Nanobody variants against holo-[acyl-carrier-protein] synthase

The target was holo-[acyl-carrier-protein] synthase from Actinomycetota, the enzyme that attaches phosphopantetheine to acyl carrier protein. The site comprised a helix and the neighboring strands and loops, and the binder was a 116-residue nanobody.

Target sequence: MILGTGVDTVSLSRFESKLAETPRLKDRLFLDIETLNNGAEASIQTLAGRFAAKEAVIKALGGEPGIEWHGIEVGKESSGKPVIWLHGETAKLALRAGVRKLHVSISHDGDVAVAFVVAEGDPQ

Starting nanobody: EVQLVESGGGLVQPGRSLTLSCAASGFTFSLYTMGWYRQAPGKQRELVAAIYRTVAYDADSVKGRFTISRDNAKNSIYLQMNSLRPEDTALYYCAAFNPNSPGDYWGQGTQVTVSS

Folding the sequences together gives this model.
């Protein structure tokens, strides 16, 4: 059963400016592994897409307080398909909500990254 | 082939303890969330407890009485059930799910009956 959905858009240029203006923001938003793509430093396009995915997850989980940026890991399969891993208190919150699956899609067009998330599981 | 095999169910008196076990095979155990679900006759299946890596969750109805644990070396999870009550009577299922996969895996269940 679908338990929630979330969509978010991120401006690449605005996001890049924000990361440049605020030291440590990148570290606050991303796990170390999320700052890499195929072993190299991730592009702004990749980071913006991952941030959009994190925000979409928060929305799909109902915007519950206690969801943390590092509690949402955006990775990819060998095929390049984006995947979501939950950690810590965020993982507990999702389990309590009955969430068993998180589906994610990420797209880019021009200066915009978009992510869409569907949370699936058992109603509580 | 994926297999989840529950054991340890039975008939017990109120206030007693019971330990459920679930042995898993056929998938990368460390990548999956493992859980115990229960279903009483005429009721919806409910999550009792779940564990992913070291993060454990237990439902409010069993908090303080039931403890889930995980042994990655044995590809197994356990449910320690203390202070059992008649309302804990249900068919208990072991489940494995990965938030990024389309399907879940379920055991056949083990019956727990709490009665005088």
């Amino acid at each position: 059963m679908i338990l929630g959905t979330g969509v978010d858009t991120v401006s690449l240029s605005r996001f890049e400016s924000k990361l440049a203006e605020t030291p440590r923001l990148k570290d606050r938003l991303f796990l170390d592994i999320e700052t890499l793509n195929n072993g190299a430093e991730a592009s702004i396009q990749t980071l913006a897409g991952r941030f959009a995915a994190k925000e979409a997850v928060i929305k799909a989980l109902g915007g519950e307080p206690g969801i943390e940026w590092h509690g949402i890991e955006v990775g990819k399969e060998s095929s390049g398909k984006p995947v979501i891993w939950l950690h810590g208190e965020t993982a507990k919150l999702a389990l309590r909500a009955g969430v068993r699956k998180l589906h994610v899609s990420i797209s880019h067009d021009g200066d915009v990254a978009v992510a869409f998330v569907v949370a699936e599981g058992d109603p509580q | 082939e994926v297999q989840l095999v529950e054991s340890g169910g039975g008939l017990v008196q109120p206030g007693r303890s019971l330990t459920l076990s679930c042995a898993a095979s056929g998938f990368t155990f460390s990548l999956y969330t493992m859980g115990w679900y229960r279903q009483a006759p005429g009721k919806q299946r409910e999550l009792v407890a779940a564990i992913y890596r070291t993060v454990a969750y237990d439902a409010d109805s069993v908090k303080g009485r039931f403890t889930i644990s995980r042994d990655n070396a044995k590809n197994s999870i356990y449910l320690q059930m203390n202070s059992l009550r008649p309302e804990d009577t249900a068919l208990y299922y072991c489940a494995a799910f990965n938030p990024n996969s389309p399907g879940d895996y379920w055991g056949q269940g083990t019956q727990v009956t709490v009665s005088s």

Numbering is sequential along each chain and follows no antibody scheme. Initially, the binder's CDR2 loop lay against target W85, G88 and the helix bearing K92, L95 and R96, while CDR3 reached the target's strand residues V83, I84 and R100 to L102. The structures and binding effects described here, however plausible, were computed and never measured. Each variant was made from and compared with the template, meaning the best design so far.

The predicted effect of P to I at position 99 with N to L at position 100 was strongly detrimental. In the template's CDR3, P99 had rested against target K101 and formed a backbone hydrogen bond with target L102, while N100 touched target V83 and hydrogen-bonded to the I84 backbone. The variant could not be placed reliably, and neither mutation could be blamed alone.

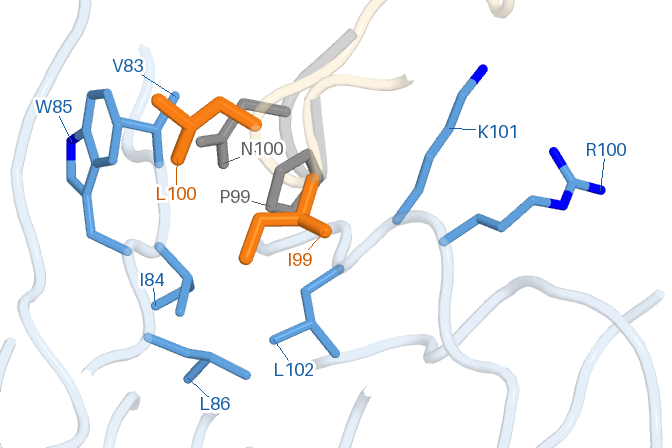
P to I at position 99 and N to L at position 100 near target V83, I84, K101 and L102, with old side chains gray, new ones orange and target residues blue. Throughout, dashed lines are the polar contacts of just the one model drawn; the text counts only contacts that most of the models share.

The variant with F to Y at position 97 was modelled as about equivalent to the template. This CDR3 ring had contacted target L95 and R100, and tyrosine kept only R100. The added hydroxyl appeared tolerable but unprofitable, and the template stayed as it was.

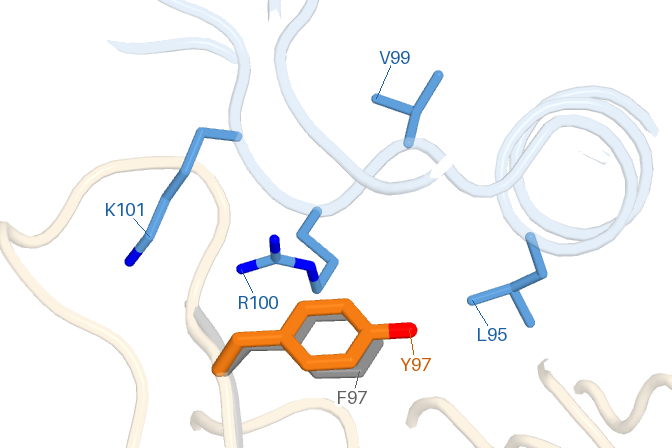
F to Y at position 97, with target L95, V99, R100 and K101.

R to G at position 53 with V to K at position 55 seemed to hurt predicted binding badly. In CDR2, R53 had only grazed target H87, whereas V55 sat against target G88 and K92. No dependable arrangement emerged for the variant. A lysine beside target K92 may have been repelled, or glycine may have loosened the loop.

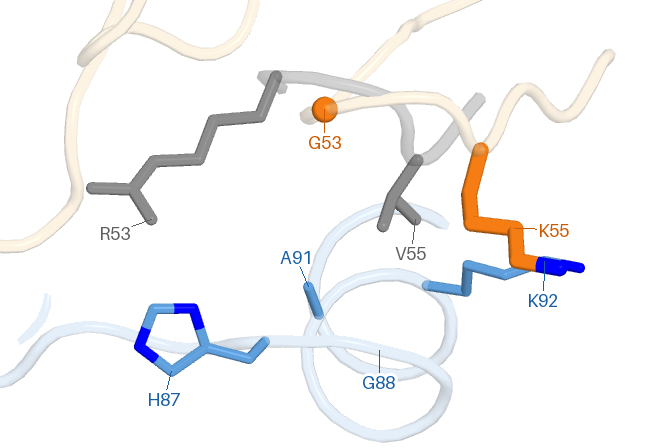
V to K at position 55 and R to G at position 53, with target H87, G88 and K92.

Put simply, N to F at position 100 made the modelled binder stick much less tightly. Phenylalanine cannot reproduce the asparagine side chain's hydrogen bond to the target I84 backbone, and it needs more room beside target V83. Either could account for the loss, although the ring's position remained uncertain.

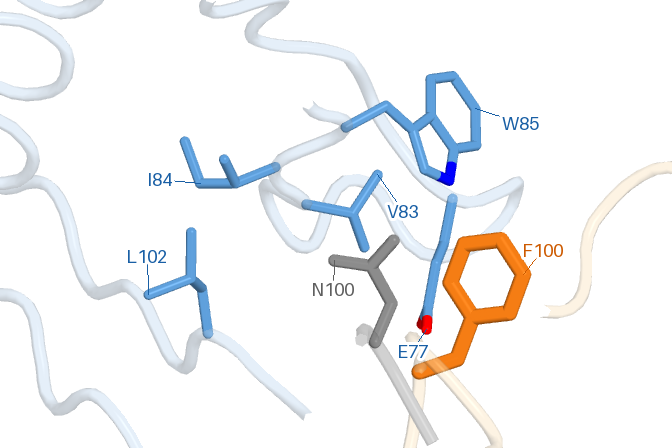
N to F at position 100, with target V83, I84 and W85.

With L to V at position 31 and V to A at position 55, the binder was predicted to associate less readily than the template. L31 in CDR1 had scarcely reached target W85, so trimming V55 away from target G88 and K92 was the likelier cause. The mutations were not separated, however, and the new contacts could not be established.

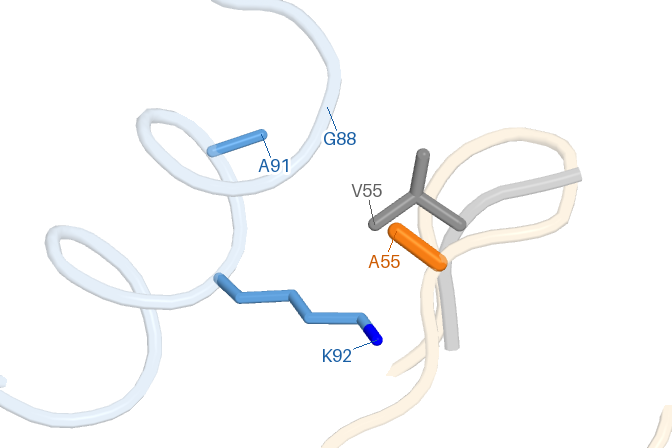
V to A at position 55, with target G88, A91 and K92.

The binder with D to N at position 104 was expected to bind less avidly than the template. This CDR3 aspartate had formed salt bridges with target R100 and K101. The variant's geometry was unresolved, but asparagine, similar in size and uncharged, probably gave up that attraction without adding any packing in return.

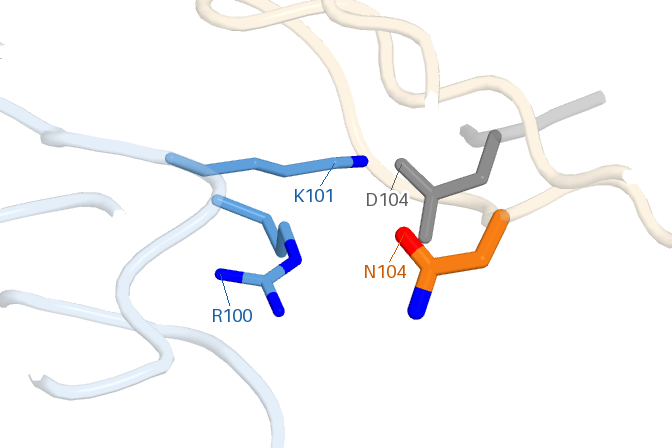
D to N at position 104, with target R100 and K101.

The computed effect of Y to F at position 52 was neutral. The CDR2 tyrosine had leaned on target W85, while phenylalanine only brushed target L86 and H87. Elsewhere, binder L47 gained contact with target L95 and binder P99 with target W85, perhaps in compensation. The hydroxyl looked dispensable, but the mutation was not kept.

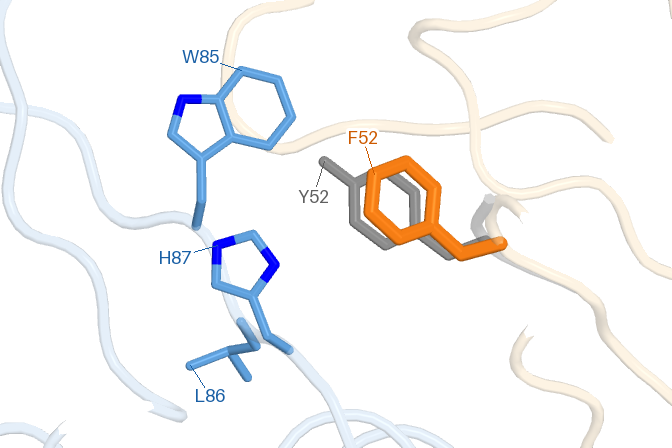
Y to F at position 52, with target W85, L86 and H87.

Set against the template, the variant with N to G at position 100 was a weaker binder in the prediction. Its placement was unsure, but glycine has no side chain to meet target V83 or bond to the I84 backbone. Since removing the side chain also hurt, asparagine apparently contributed something beyond being small enough to fit.

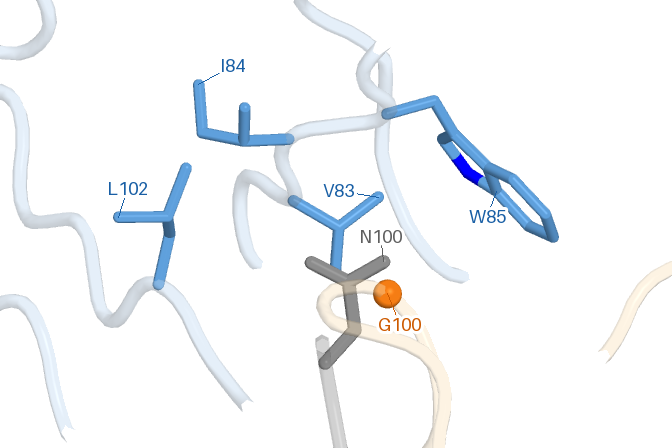
N to G at position 100, with target V83, I84 and W85.

A to T at position 56 with N to I at position 100 appeared very damaging to computed binding. A56 in CDR2 had made only marginal contact with target K92. The variant gave no trustworthy structure, but a branched hydrocarbon could not have satisfied the target I84 backbone as the amide had. That reading matched the other changes at position 100, though threonine may have contributed.

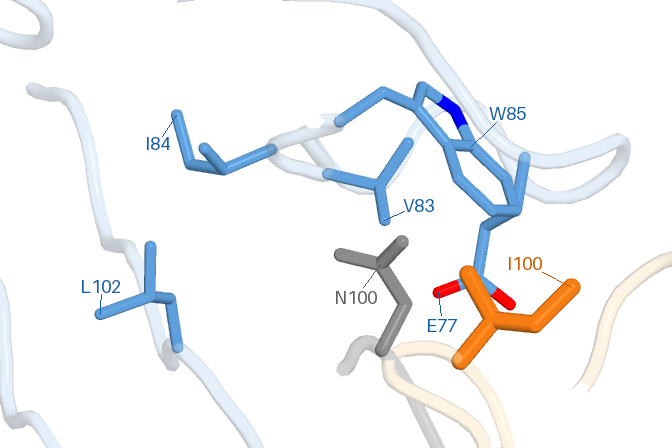
N to I at position 100, with target V83, I84 and L102.

Changing Y to K at position 52 left the binder holding on far less tightly in the prediction. Tyrosine had lain against target W85, and where lysine would settle was unclear. A positive charge was probably costly on this largely nonpolar patch, where it would have to shed surrounding water.

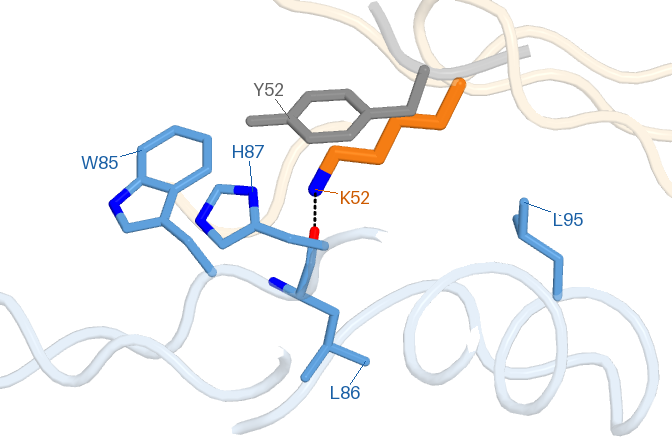
Y to K at position 52, with target W85, L86, H87 and L95.

With F to E at position 97, the nanobody was computed to associate much less readily than the template. Glutamate might seem a natural partner for target R100, yet no convincing complex resulted. Phenylalanine had covered both L95 and R100 of the target, suggesting that a broad ring served this spot better than an opposite charge.

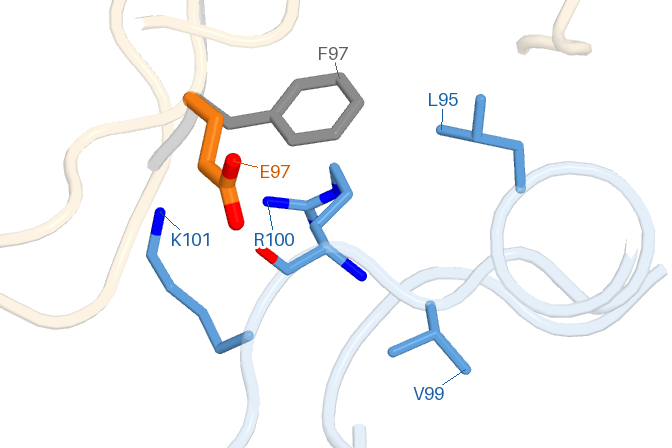
F to E at position 97, laid onto the template's pose, with target L95 and R100.

The binder with N to Q at position 98 and N to V at position 100 was expected to bind far less avidly. In CDR3, N98 had hydrogen-bonded to target K101 through its backbone, which glutamine could in principle still do. Valine could not replace the side-chain bond to target I84 and was the stronger suspect, but the variant's contacts were too uncertain to confirm this.

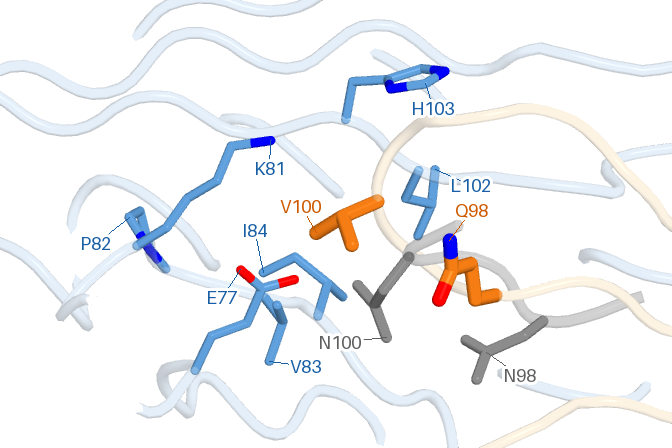
N to V at position 100 and N to Q at position 98, with target V83, I84 and L102.

The predicted effect of F to W at position 97 was strongly favorable. Phenylalanine had touched target L95 and R100, whereas tryptophan lay against R100. Binder Y37, in the framework, gained a hydrogen bond to that same arginine, and binder P99 met target W85. The large, electron-rich indole suits an arginine neighbor and may have held it within reach of Y37. This variant became the template.

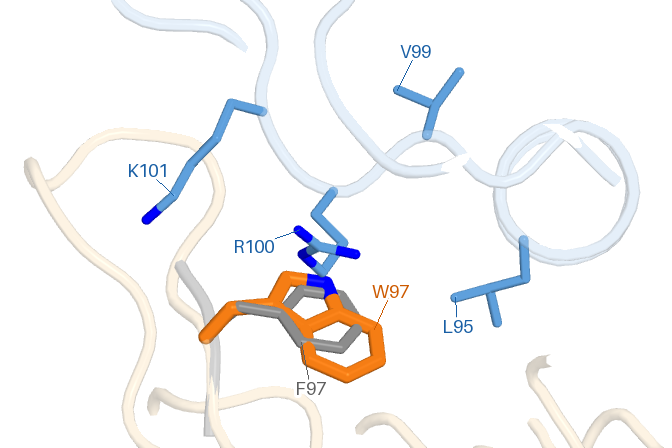
F to W at position 97, with target L95, V99, R100 and K101.

The variant with P to W at position 99 was modelled as a stronger binder than the new template. Proline had rested on target W85, but tryptophan reached target L86, A91, A94, L95, V99 and R100 while preserving the backbone hydrogen bond with L102. Binder V55 also picked up contact with target G88. Filling the mostly hydrophobic space between helix and strands probably explained the gain, and W99 was carried forward with W97.

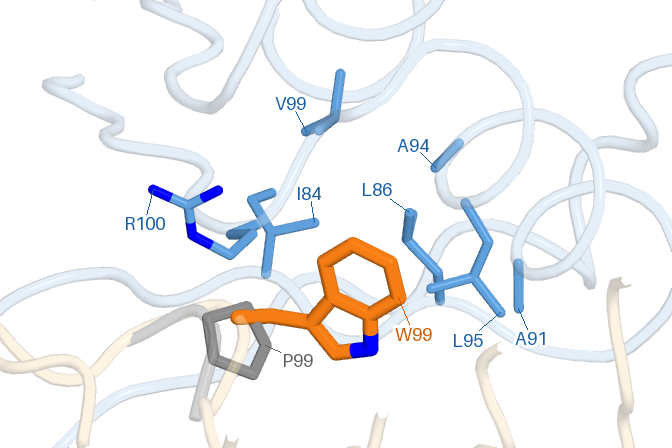
P to W at position 99, with target L86, A91, A94, L95 and V99.

S to G at position 101 with P to I at position 102 seemed not to matter for predicted binding. In CDR3, glycine lost the serine's side-chain hydrogen bond to target K101 but retained the backbone one. Isoleucine, like proline, merely skimmed that lysine. Neither mutation was adopted.

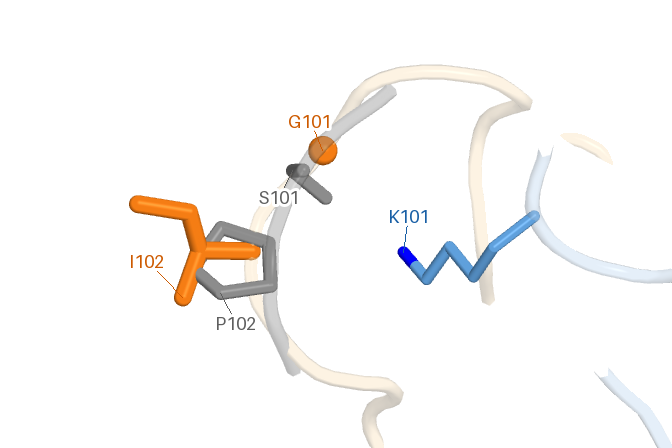
S to G at position 101 and P to I at position 102, with target K101.

In short, S to A at position 101 left the modelled binder sticking about as before. Again the backbone bond to target K101 survived without the hydroxyl, while binder N100 lost a contact with target W85. The main chain seemed to do the work at position 101, and the template kept its serine.

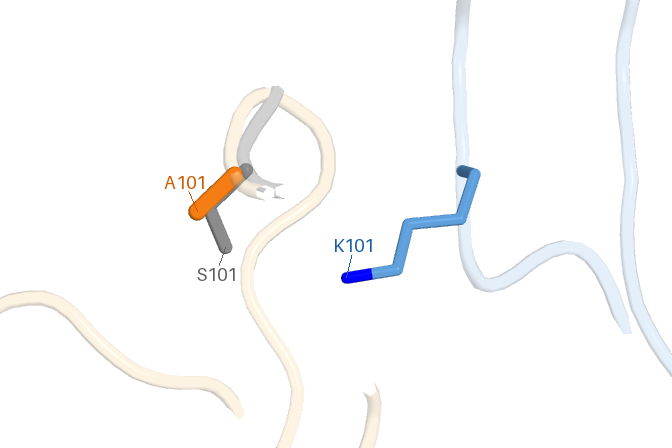
S to A at position 101, with target K101.

With Y to V at position 52 and D to Y at position 104, the binder was predicted to associate more readily than the template. By then Y52 only skirted target W85, L86 and A91, and valine settled against A91. Y104 gave up the salt bridges and lay along target R100, K101 and P123. Binder Y37 gained a hydrogen bond to target D122, binder W97 bonded to the target R100 backbone, and binder L47 met the same arginine. Meanwhile binder A50 and W97 lost the contacts they had with target L95 in the template, and binder N98 lost its bond to target K101. Aromatic packing may have repaid the missing charge as asparagine could not, but neither mutation was tested alone. Both entered the template.

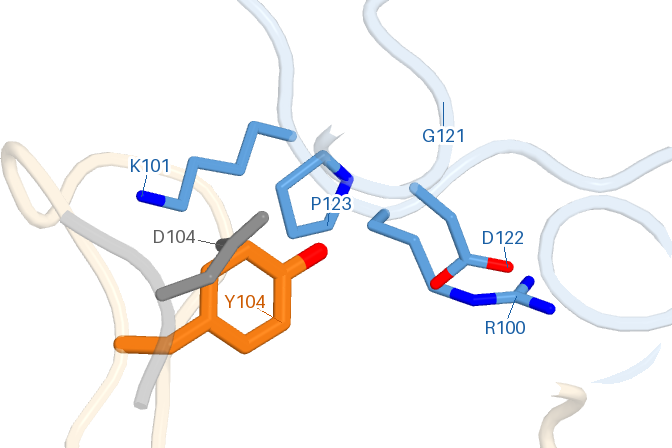
D to Y at position 104, with target R100, K101, D122 and P123.

The binder with P to I at position 102 was expected to bind about as avidly as that template. Proline had hardly reached target K101, whereas isoleucine hydrogen-bonded to it through the backbone. The contacts did not explain why this brought no benefit, and proline was retained.

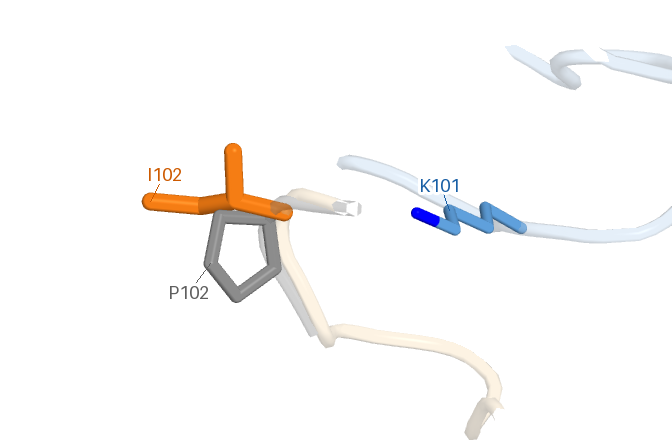
P to I at position 102, with target K101.

The best design overall combined Y to V at position 52, F to W at position 97, P to W at position 99 and D to Y at position 104. It was predicted to bind far better than the starting nanobody, and its interface was modelled with confidence.

Final nanobody: EVQLVESGGGLVQPGRSLTLSCAASGFTFSLYTMGWYRQAPGKQRELVAAIVRTVAYDADSVKGRFTISRDNAKNSIYLQMNSLRPEDTALYYCAAWNWNSPGYYWGQGTQVTVSS

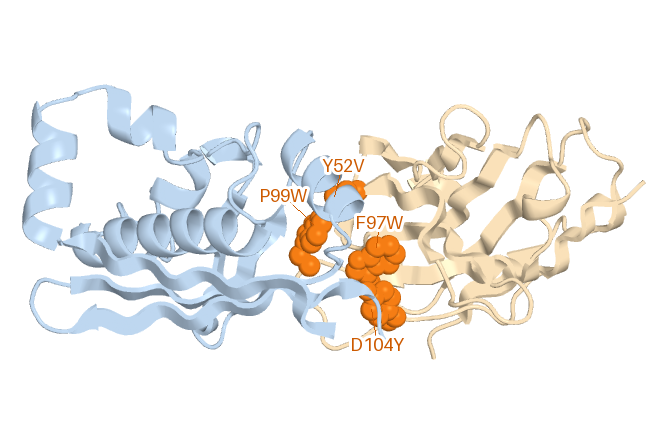
The whole final complex, with the target pale blue, the binder pale orange and side chains that differ from the start as orange spheres.

The predictions favored an interface carried mainly by CDR3, with tryptophan at position 97 against target R100 and another at position 99 between the target's helix and strands. Position 100 favored asparagine, whose amide bonded to the target I84 backbone, and every variant that replaced it fared worse. At position 104, aspartate served target R100 and K101 through charge, while tyrosine served them through packing in the better design that also carried V52. Binder positions 101 and 102 tolerated the substitutions tried.

Around that core, the predictions favored an uncharged, hydrophobic or aromatic side chain at position 52 and valine at position 55. Binder Y57 lay on the target helix, and framework Y37 and L47 supported target R100, although none of these was varied. The changes to avoid were lysine at position 52, glutamate at position 97, glycine or hydrophobic residues at position 100, and asparagine at position 104. Lysine and alanine at position 55 also looked unfavorable, though only on the evidence of paired mutations.